The target here is a DUF2948 domain-containing protein from Alphaproteobacteria; the label DUF marks a domain of unknown function, and the sequence shown may be one domain of a longer protein. Here is the target's sequence: MDEGLKLSALAAEDMDILSAACVGAITSPGEMSYSSVSRQFTFTASRLMWEKQAGNSSGANRIRSGLFFGDVLSVKSMGFPQSASTTAIELLSMTTTTEEDGGANINLNFAGGVTLSLNVECVNAVLTDVGKSWHTDKLPNYEDGE

What does its binding site offer? One side is a helix carrying acidic Glu13, Asp14 and Asp16 beside greasy Ile17 and Ala20. Next to it runs a strand with Leu5, Lys6 and Leu7. A loop from Trp50 to Gly55 adds an aromatic ring, the charges of Glu51 and Lys52, and the polar Gln53. So a binder meets negative charge, oily patches and exposed backbone, all close together.

The partner is a minibinder of 89 residues, which starts as: DKEYLVVLVNEKGEKVPIQTIGPEPKIGEGLSPEKQKKAILEVLLENRRAGNLNEKYPKEVLEEIVKKAEKIFVYDLEKQKIVSKFIKQ

Its strands do most of the touching. Binder Leu5 and Val7 cover greasy target side chains, Lys15 lies by the helix, Phe73 and Tyr75 reach Ile17, and Lys85 pairs with Glu13. Nothing described here has been made or tested in a laboratory: the structures are models, and every effect on binding is a prediction. In each round, mutations are made to the template, the best design so far, and the result is compared with it.

What happens if a leucine becomes its own isomer? The first mutation is L5I, on the binder's first strand, where Leu5 touches target Leu7 and Glu51. The variant ranks far lower, and the template stays. Ile5 still meets Glu51 but loses Leu7. The two side chains are equally oily and equal in size, so shape probably matters here, though one lost contact hardly accounts for so large a drop.

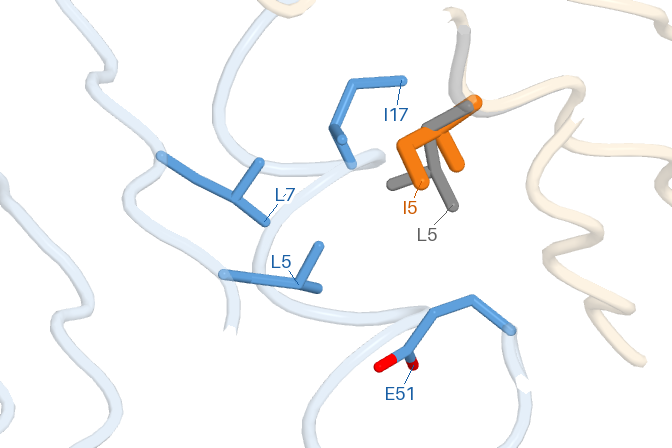
The binder mutation L5I, with the old side chain in gray, the new one in orange, and target residues Leu5, Leu7, Ile17 and Glu51 in blue. The close-ups each come from a single predicted structure, whose polar contacts are dashed; the text follows the consensus of the predictions, so the two can differ.

Can one positive charge stand in for another while a greasy residue turns acidic? This round joins K15R and L77E. Binder Lys15 lies against target Asp16, Ser19 and Ala20; binder Leu77 rests on target Leu5. Together the mutations are predicted to impair binding severely, so the template is kept. The model no longer places either new side chain reliably. Putting a charge beside oily Leu5 may be costly, but the pair cannot show how much each mutation contributes.

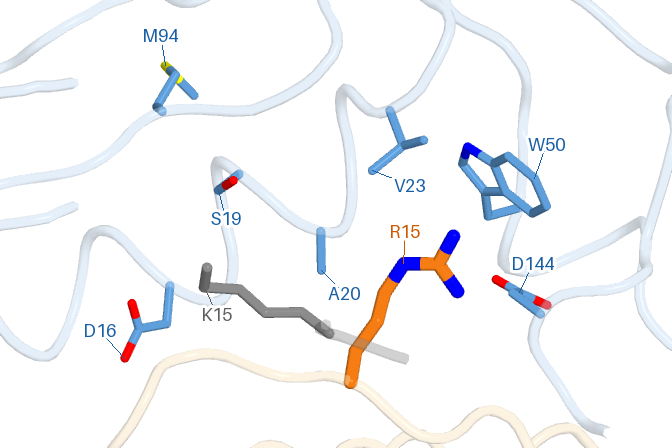
The binder mutation K15R, drawn with target residues Asp16, Ser19, Ala20, Val23, Trp50, Met94 and Asp144.

What does a single hydroxyl do on an aromatic ring? In F73Y, the binder's Phe73 already covers target Asp16 and Ile17. With tyrosine there, the modelled interaction gets stronger, and this variant becomes the template. Tyr73 keeps both neighbors and adds a hydrogen bond to Asp16, while binder Lys71 now forms a salt bridge with the same aspartate. The likely reason is that tyrosine keeps the ring for Ile17 and brings a polar group to an acidic neighbor.

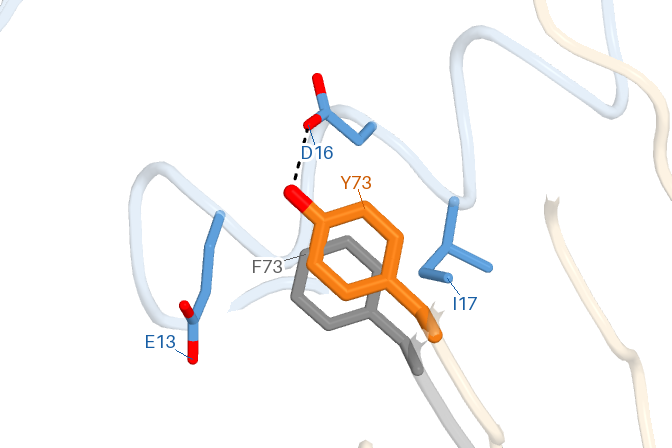
The binder mutation F73Y beside target residues Glu13, Asp16 and Ile17.

Would a positive charge serve at binder position 5, given that Leu5 now sits against target Glu51? The mutation is L5K. It makes the design far less likely to bind, by the model, and the template does not change. No trustworthy placement of Lys5 emerges, so its contacts cannot be read. An opposite charge nearby is evidently not enough in the prediction; perhaps the spot is too greasy to accept a charged chain.

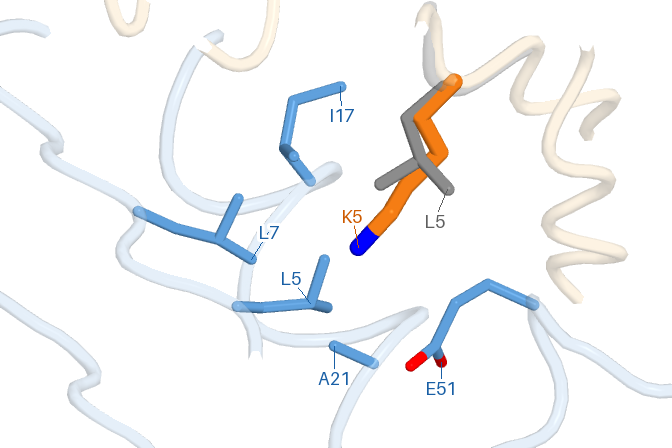
The binder mutation L5K, laid onto the earlier design's pose, with target residues Leu5, Leu7, Ile17, Ala21 and Glu51.

Does the binder's first residue matter? D1G removes a negative side chain from a loop end that has no steady contact with the target. The ranking is essentially unchanged, and the template is retained. Gly1 has no steady contact either, which fits a position lying outside the interface.

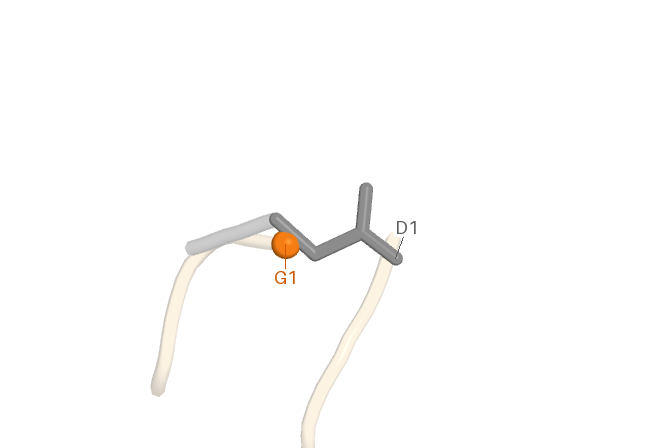
The binder mutation D1G, with no target residue close enough to be drawn.

How exacting is the oily contact near the target helix? This round combines K56E with I82L. Binder Lys56, in a loop, touches target Gln53; binder Ile82, on the fourth strand, covers target Glu13 and Ile17. The pair ranks lower, a plain loss, and the template stands. Glu56 has no steady partner, Leu82 keeps only Glu13, and the salt bridge from binder Lys71 to Asp16 disappears. Losing the oily contact with Ile17 may contribute, but the two mutations are not separated here.

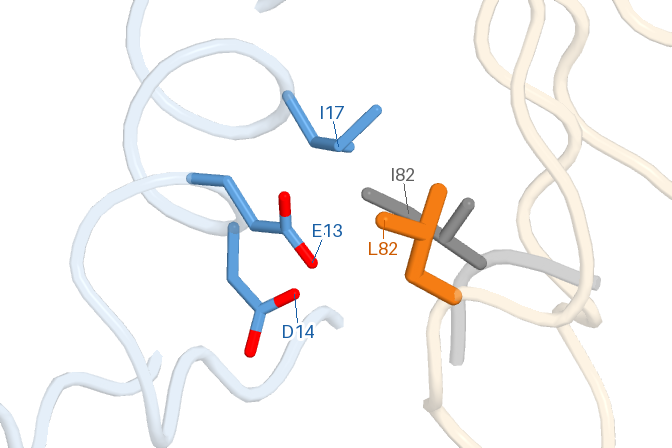
The binder mutation I82L near target residues Glu13, Asp14 and Ile17.

Can a long polar side chain be trimmed where the backbone does some of the holding? The mutations are Q19S and G51A. The backbone of binder Gln19 hydrogen-bonds with the backbone of target Glu51, and its side chain lies along Glu51 and Lys52. Binder Gly51 only grazes target Ala54 and Gly55. The outcome is level with the template, which is carried forward. Ser19 keeps the backbone bond and the Glu51 contact but gives up Lys52; Ala51 has no steady contact. Elsewhere, binder Gln80 gains Ser8 as Asn54 loses its packing against Gln53. The surviving backbone bond may help explain why the shorter side chain is tolerated.

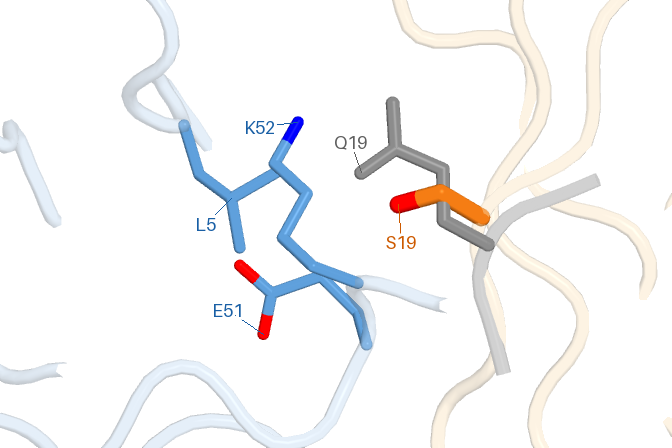
The binder mutation Q19S with target residues Leu5, Glu51 and Lys52.

What if that same position turns oily? E14L and Q19I come together. Binder Glu14 lies at the margin, just reaching target Gly145, while Gln19 still has its backbone bond to Glu51 and its contacts with Glu51 and Lys52. Again the model sees no real difference, and the template remains. Leu14 grazes target Tyr142 and Glu143; Ile19 stays against Glu51 but loses the backbone bond and Lys52. The contacts do not explain why these losses cost nothing, and one mutation could be masking the other.

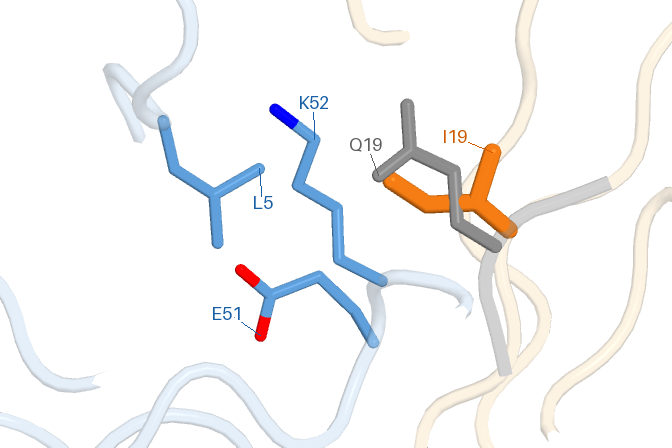
The binder mutation Q19I with target residues Leu5, Glu51 and Lys52.

Could binder Lys15 be replaced by something purely greasy? K15I puts the question alone. The lysine lies against target Asp16, Ser19 and Ala20, a mix of acid, polar and small oily residues. The mutation is predicted to impair binding greatly, leaving the template in place. Ile15 holds on to Ala20 only, and binder Lys71 loses its salt bridge with Asp16. An oily side chain suits Ala20 but offers no charge to the nearby aspartate, which is a likely part of the cost.

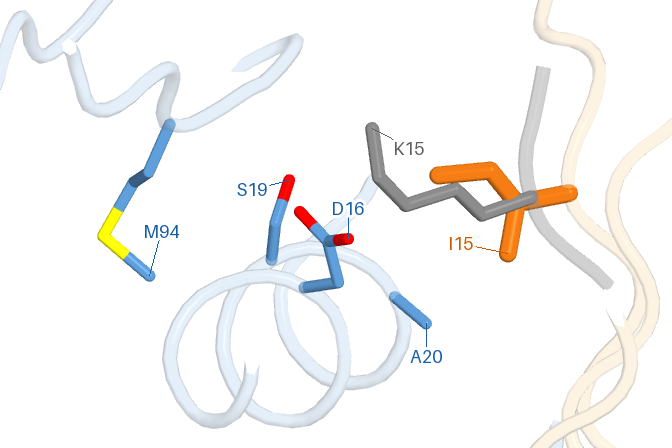
The binder mutation K15I near target residues Asp16, Ser19, Ala20 and Met94.

And if the charge at position 15 is reversed? K15E swaps the lysine beside Asp16, Ser19 and Ala20 for an acid. By the model this variant is far less likely to bind, and the template holds. Glu15 does find hydrogen bonds, one to Ser19 and one to the backbone of Ala20, and it still touches both residues. Yet it also sits near Asp16, and repulsion between two negative charges probably outweighs those gains.

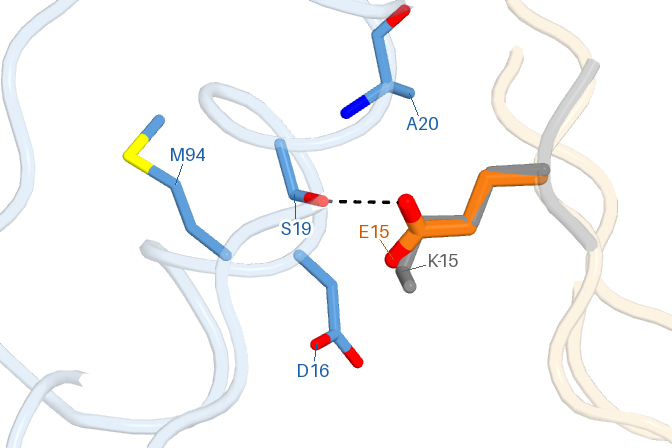
The binder mutation K15E near target residues Asp16, Ser19, Ala20 and Met94.

Might an aromatic but polar side chain work at binder position 5? The mutation is L5H, replacing the leucine that rests on target Glu51. The modelled interaction gets much weaker, and the template is not replaced. His5 still meets Glu51, so that contact alone cannot be what matters. The salt bridge between binder Lys71 and Asp16 is lost as well. Histidine's greater polarity may suit this spot poorly, in line with the result for lysine.

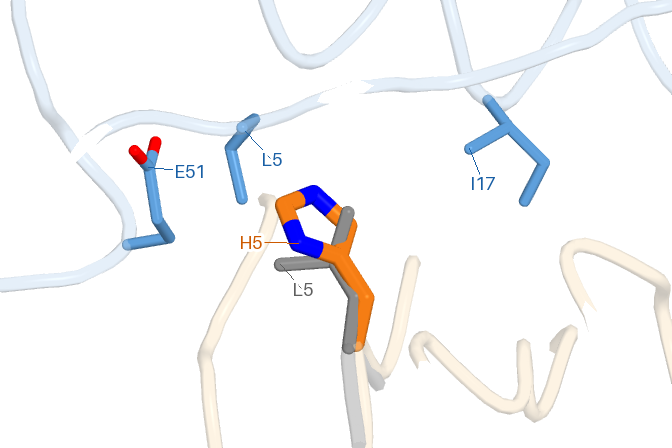
The binder mutation L5H with target residues Leu5, Ile17 and Glu51.

How much does one oily side chain at the edge contribute? L77A shortens binder Leu77, which covers target Leu5. The variant falls far down the ranking, and the template stays as it is. Ala77 loses Leu5 and makes only slight contact with Lys6. The simplest inference is that alanine is too small to fill the space that leucine covers.

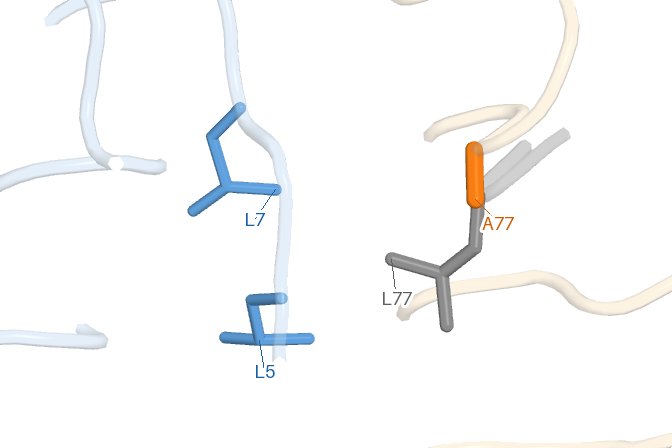
The binder mutation L77A with target residues Leu5 and Leu7.

If filling space is useful, does a larger oily residue help at binder position 7? In V7M, the valine being replaced sits against target Ile17 and Ala20. A large loss of binding is predicted, and the template is unchanged. Met7 keeps both neighbors and even adds Asp16. Meanwhile binder Lys15 loses Ser19, and both Lys71 and Tyr73 lose their bonds to Asp16. The longer side chain may disturb its neighbors, so an extra contact is no guarantee of a better interface.

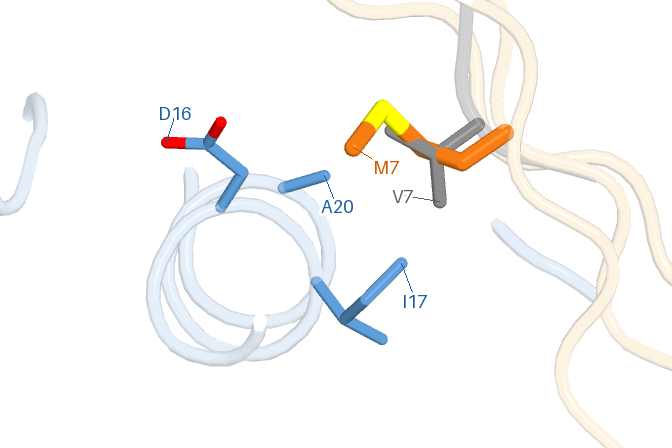
The binder mutation V7M with target residues Asp16, Ile17 and Ala20.

What becomes of the oily center when two of its members turn polar? The mutations are Y75N and I82E. Binder Tyr75 covers target Leu7 and Ile17 and hydrogen-bonds to the backbone of Ser8; binder Ile82 lies against Glu13 and Ile17. The double variant ranks far lower, and the template survives. Neither new side chain has a dependable position in the model. Glutamate near Glu13 would put like charges together, and asparagine lacks tyrosine's ring, but the shares of blame cannot be divided.

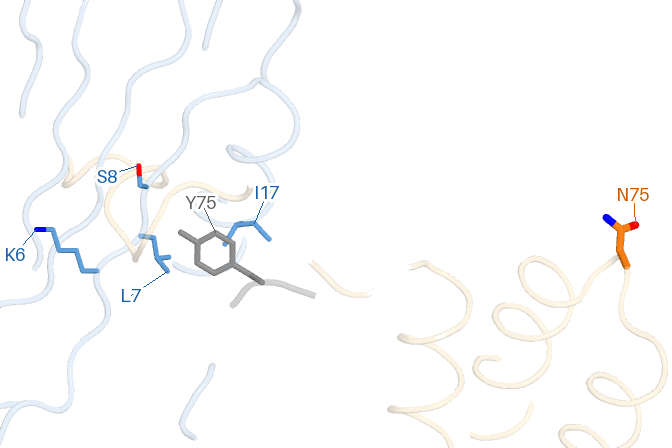
The binder mutation Y75N, laid onto the earlier design's pose, with target residues Lys6, Leu7, Ser8 and Ile17.

Does the loop lysine at binder position 56 need to be a lysine? K56H tests it alone, with Lys56 touching target Gln53. There is no meaningful shift in the prediction, and the template continues. His56 has no steady contact, so the touch on Gln53 seems to be worth little.

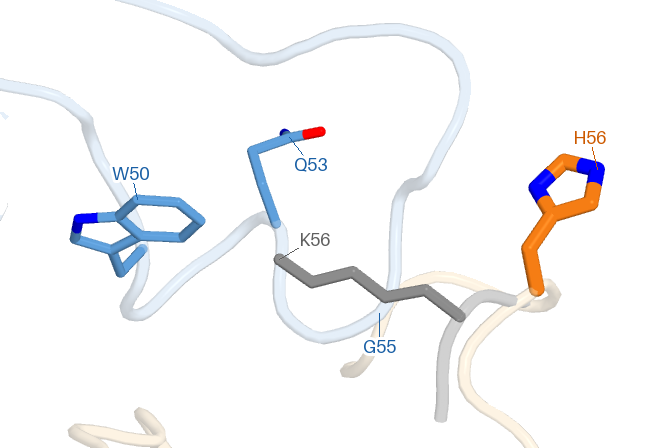
The binder mutation K56H near target residues Trp50, Gln53 and Gly55.

What if histidine at position 5 is joined by the loss of a ring at position 75? This round pairs L5H with Y75A. Leu5 rests on target Glu51; Tyr75 covers Leu7 and Ile17 and bonds to the backbone of Ser8. Binding is predicted to suffer heavily, so the template is kept. The model settles on no clear position for either replacement. Since L5H alone already brings a large loss, this result cannot show what Y75A adds.

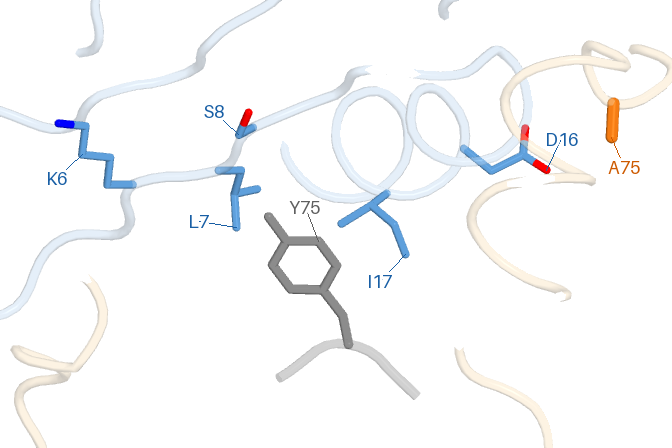
The binder mutation Y75A, laid onto the earlier design's pose, with target residues Lys6, Leu7, Ser8, Asp16 and Ile17.

Can changes at the rim matter? E55D shortens an acidic loop residue that just brushes target Gly55, Asn56 and Ser57. V61K puts a positive charge on the binder's second helix, where Val61 has no steady contact. The pair is predicted to improve binding, and it becomes the template. Asp55 has no steady contact, while Lys61 comes just within reach of Asp144. The whole pose shifts: binder Lys15 gains a salt bridge with Asp16 and hydrogen bonds to Ser19 and the backbone of Met94, whereas Tyr75 loses its bond to Ser8 and Asn54 its packing on Gln53. Lys61's charge may suit the acidic Asp144, but the credit belongs to the pair.

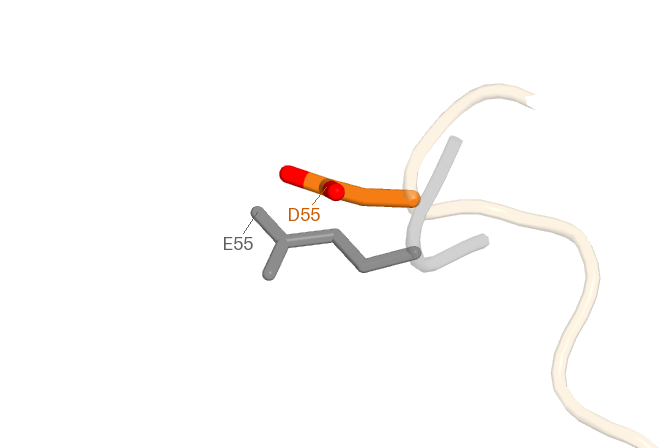
The binder mutation E55D, with the old binder laid onto the new pose and no target residue close enough to be drawn.

Is the salt bridge from binder Lys71 to target Asp16 expendable? K71G removes that side chain, and E64L, made alongside it, changes a helix residue without steady target contact. The variant ranks far lower, and the template is preserved. Gly71 touches nothing steadily, nor does Leu64. The pose moves again, and Lys15 loses its salt bridge and both of its newer hydrogen bonds. Losing a positive charge beside Asp16 is a plausible cause, though E64L has not been ruled out.

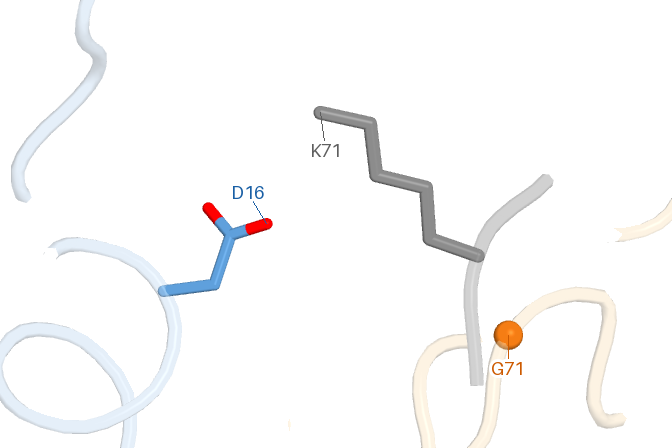
The binder mutation K71G near target residue Asp16.

Can an oily side chain without a ring replace binder Tyr75? Y75I asks this alone, at a position that now covers target Leu7 and Ile17. The variant is far less likely to bind, by the model, and the template is left standing. Ile75 cannot be placed with any confidence. Oiliness alone seems insufficient; the size or aromatic ring of tyrosine probably matters.

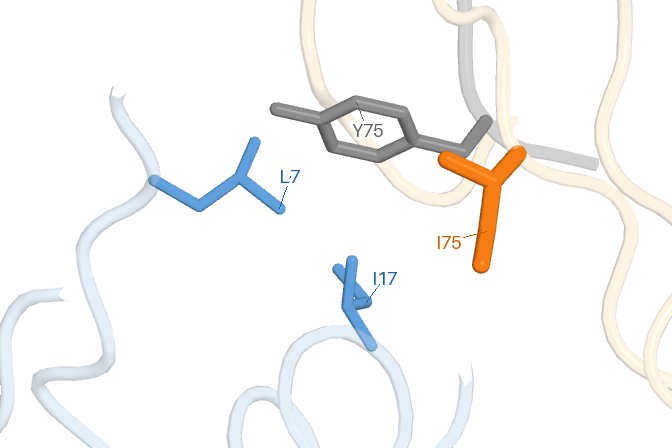
The binder mutation Y75I with target residues Leu7 and Ile17.

The best design overall is therefore the template carrying F73Y, E55D and V61K, and it ranks far higher than the starting design. Its sequence is: DKEYLVVLVNEKGEKVPIQTIGPEPKIGEGLSPEKQKKAILEVLLENRRAGNLNDKYPKEKLEEIVKKAEKIYVYDLEKQKIVSKFIKQ

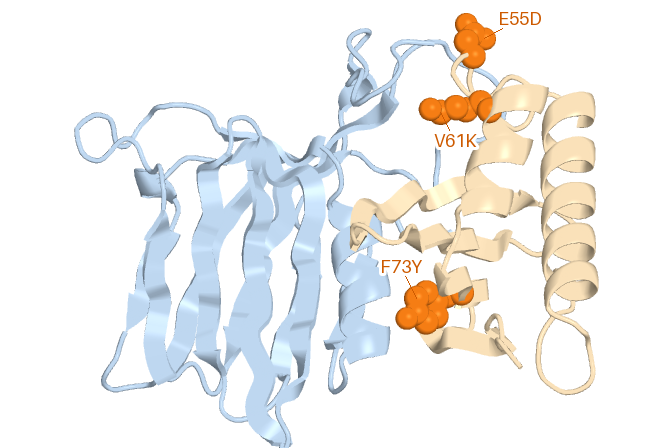
The whole final complex, with the target in pale blue, the binder in pale orange, and the side chains that differ from the start as orange spheres.

What, then, does this target want from a binder? The predictions favor positive charge facing Asp16. At binder position 15, lysine outranks isoleucine and glutamate, each tested alone; arginine failed only in company with L77E, so it remains unsettled. Lys71 also appears valuable, with the caution that its removal came with E64L. Tyrosine at position 73 joins an oily ring to a polar group and is preferred to phenylalanine.

The oily contacts seem to need fitted shapes as well as greasiness. Leucine is favored at position 5 over isoleucine, lysine and histidine, valine at 7 over methionine, leucine at 77 over alanine, and tyrosine at 75 over isoleucine. Isoleucine at 82 looks worth keeping, but both of its replacements were tested alongside other mutations.

Where is there freedom? Positions 1 and 56 accept glycine and histidine, respectively, with little predicted change. Position 19 tolerates serine or isoleucine in the pairs tried. Lysine at 61 together with aspartate at 55 is favored as a pair. What the predictions advise against is acid facing Asp16, shortened side chains over the oily patches, and the assumption that one more contact must mean stronger binding.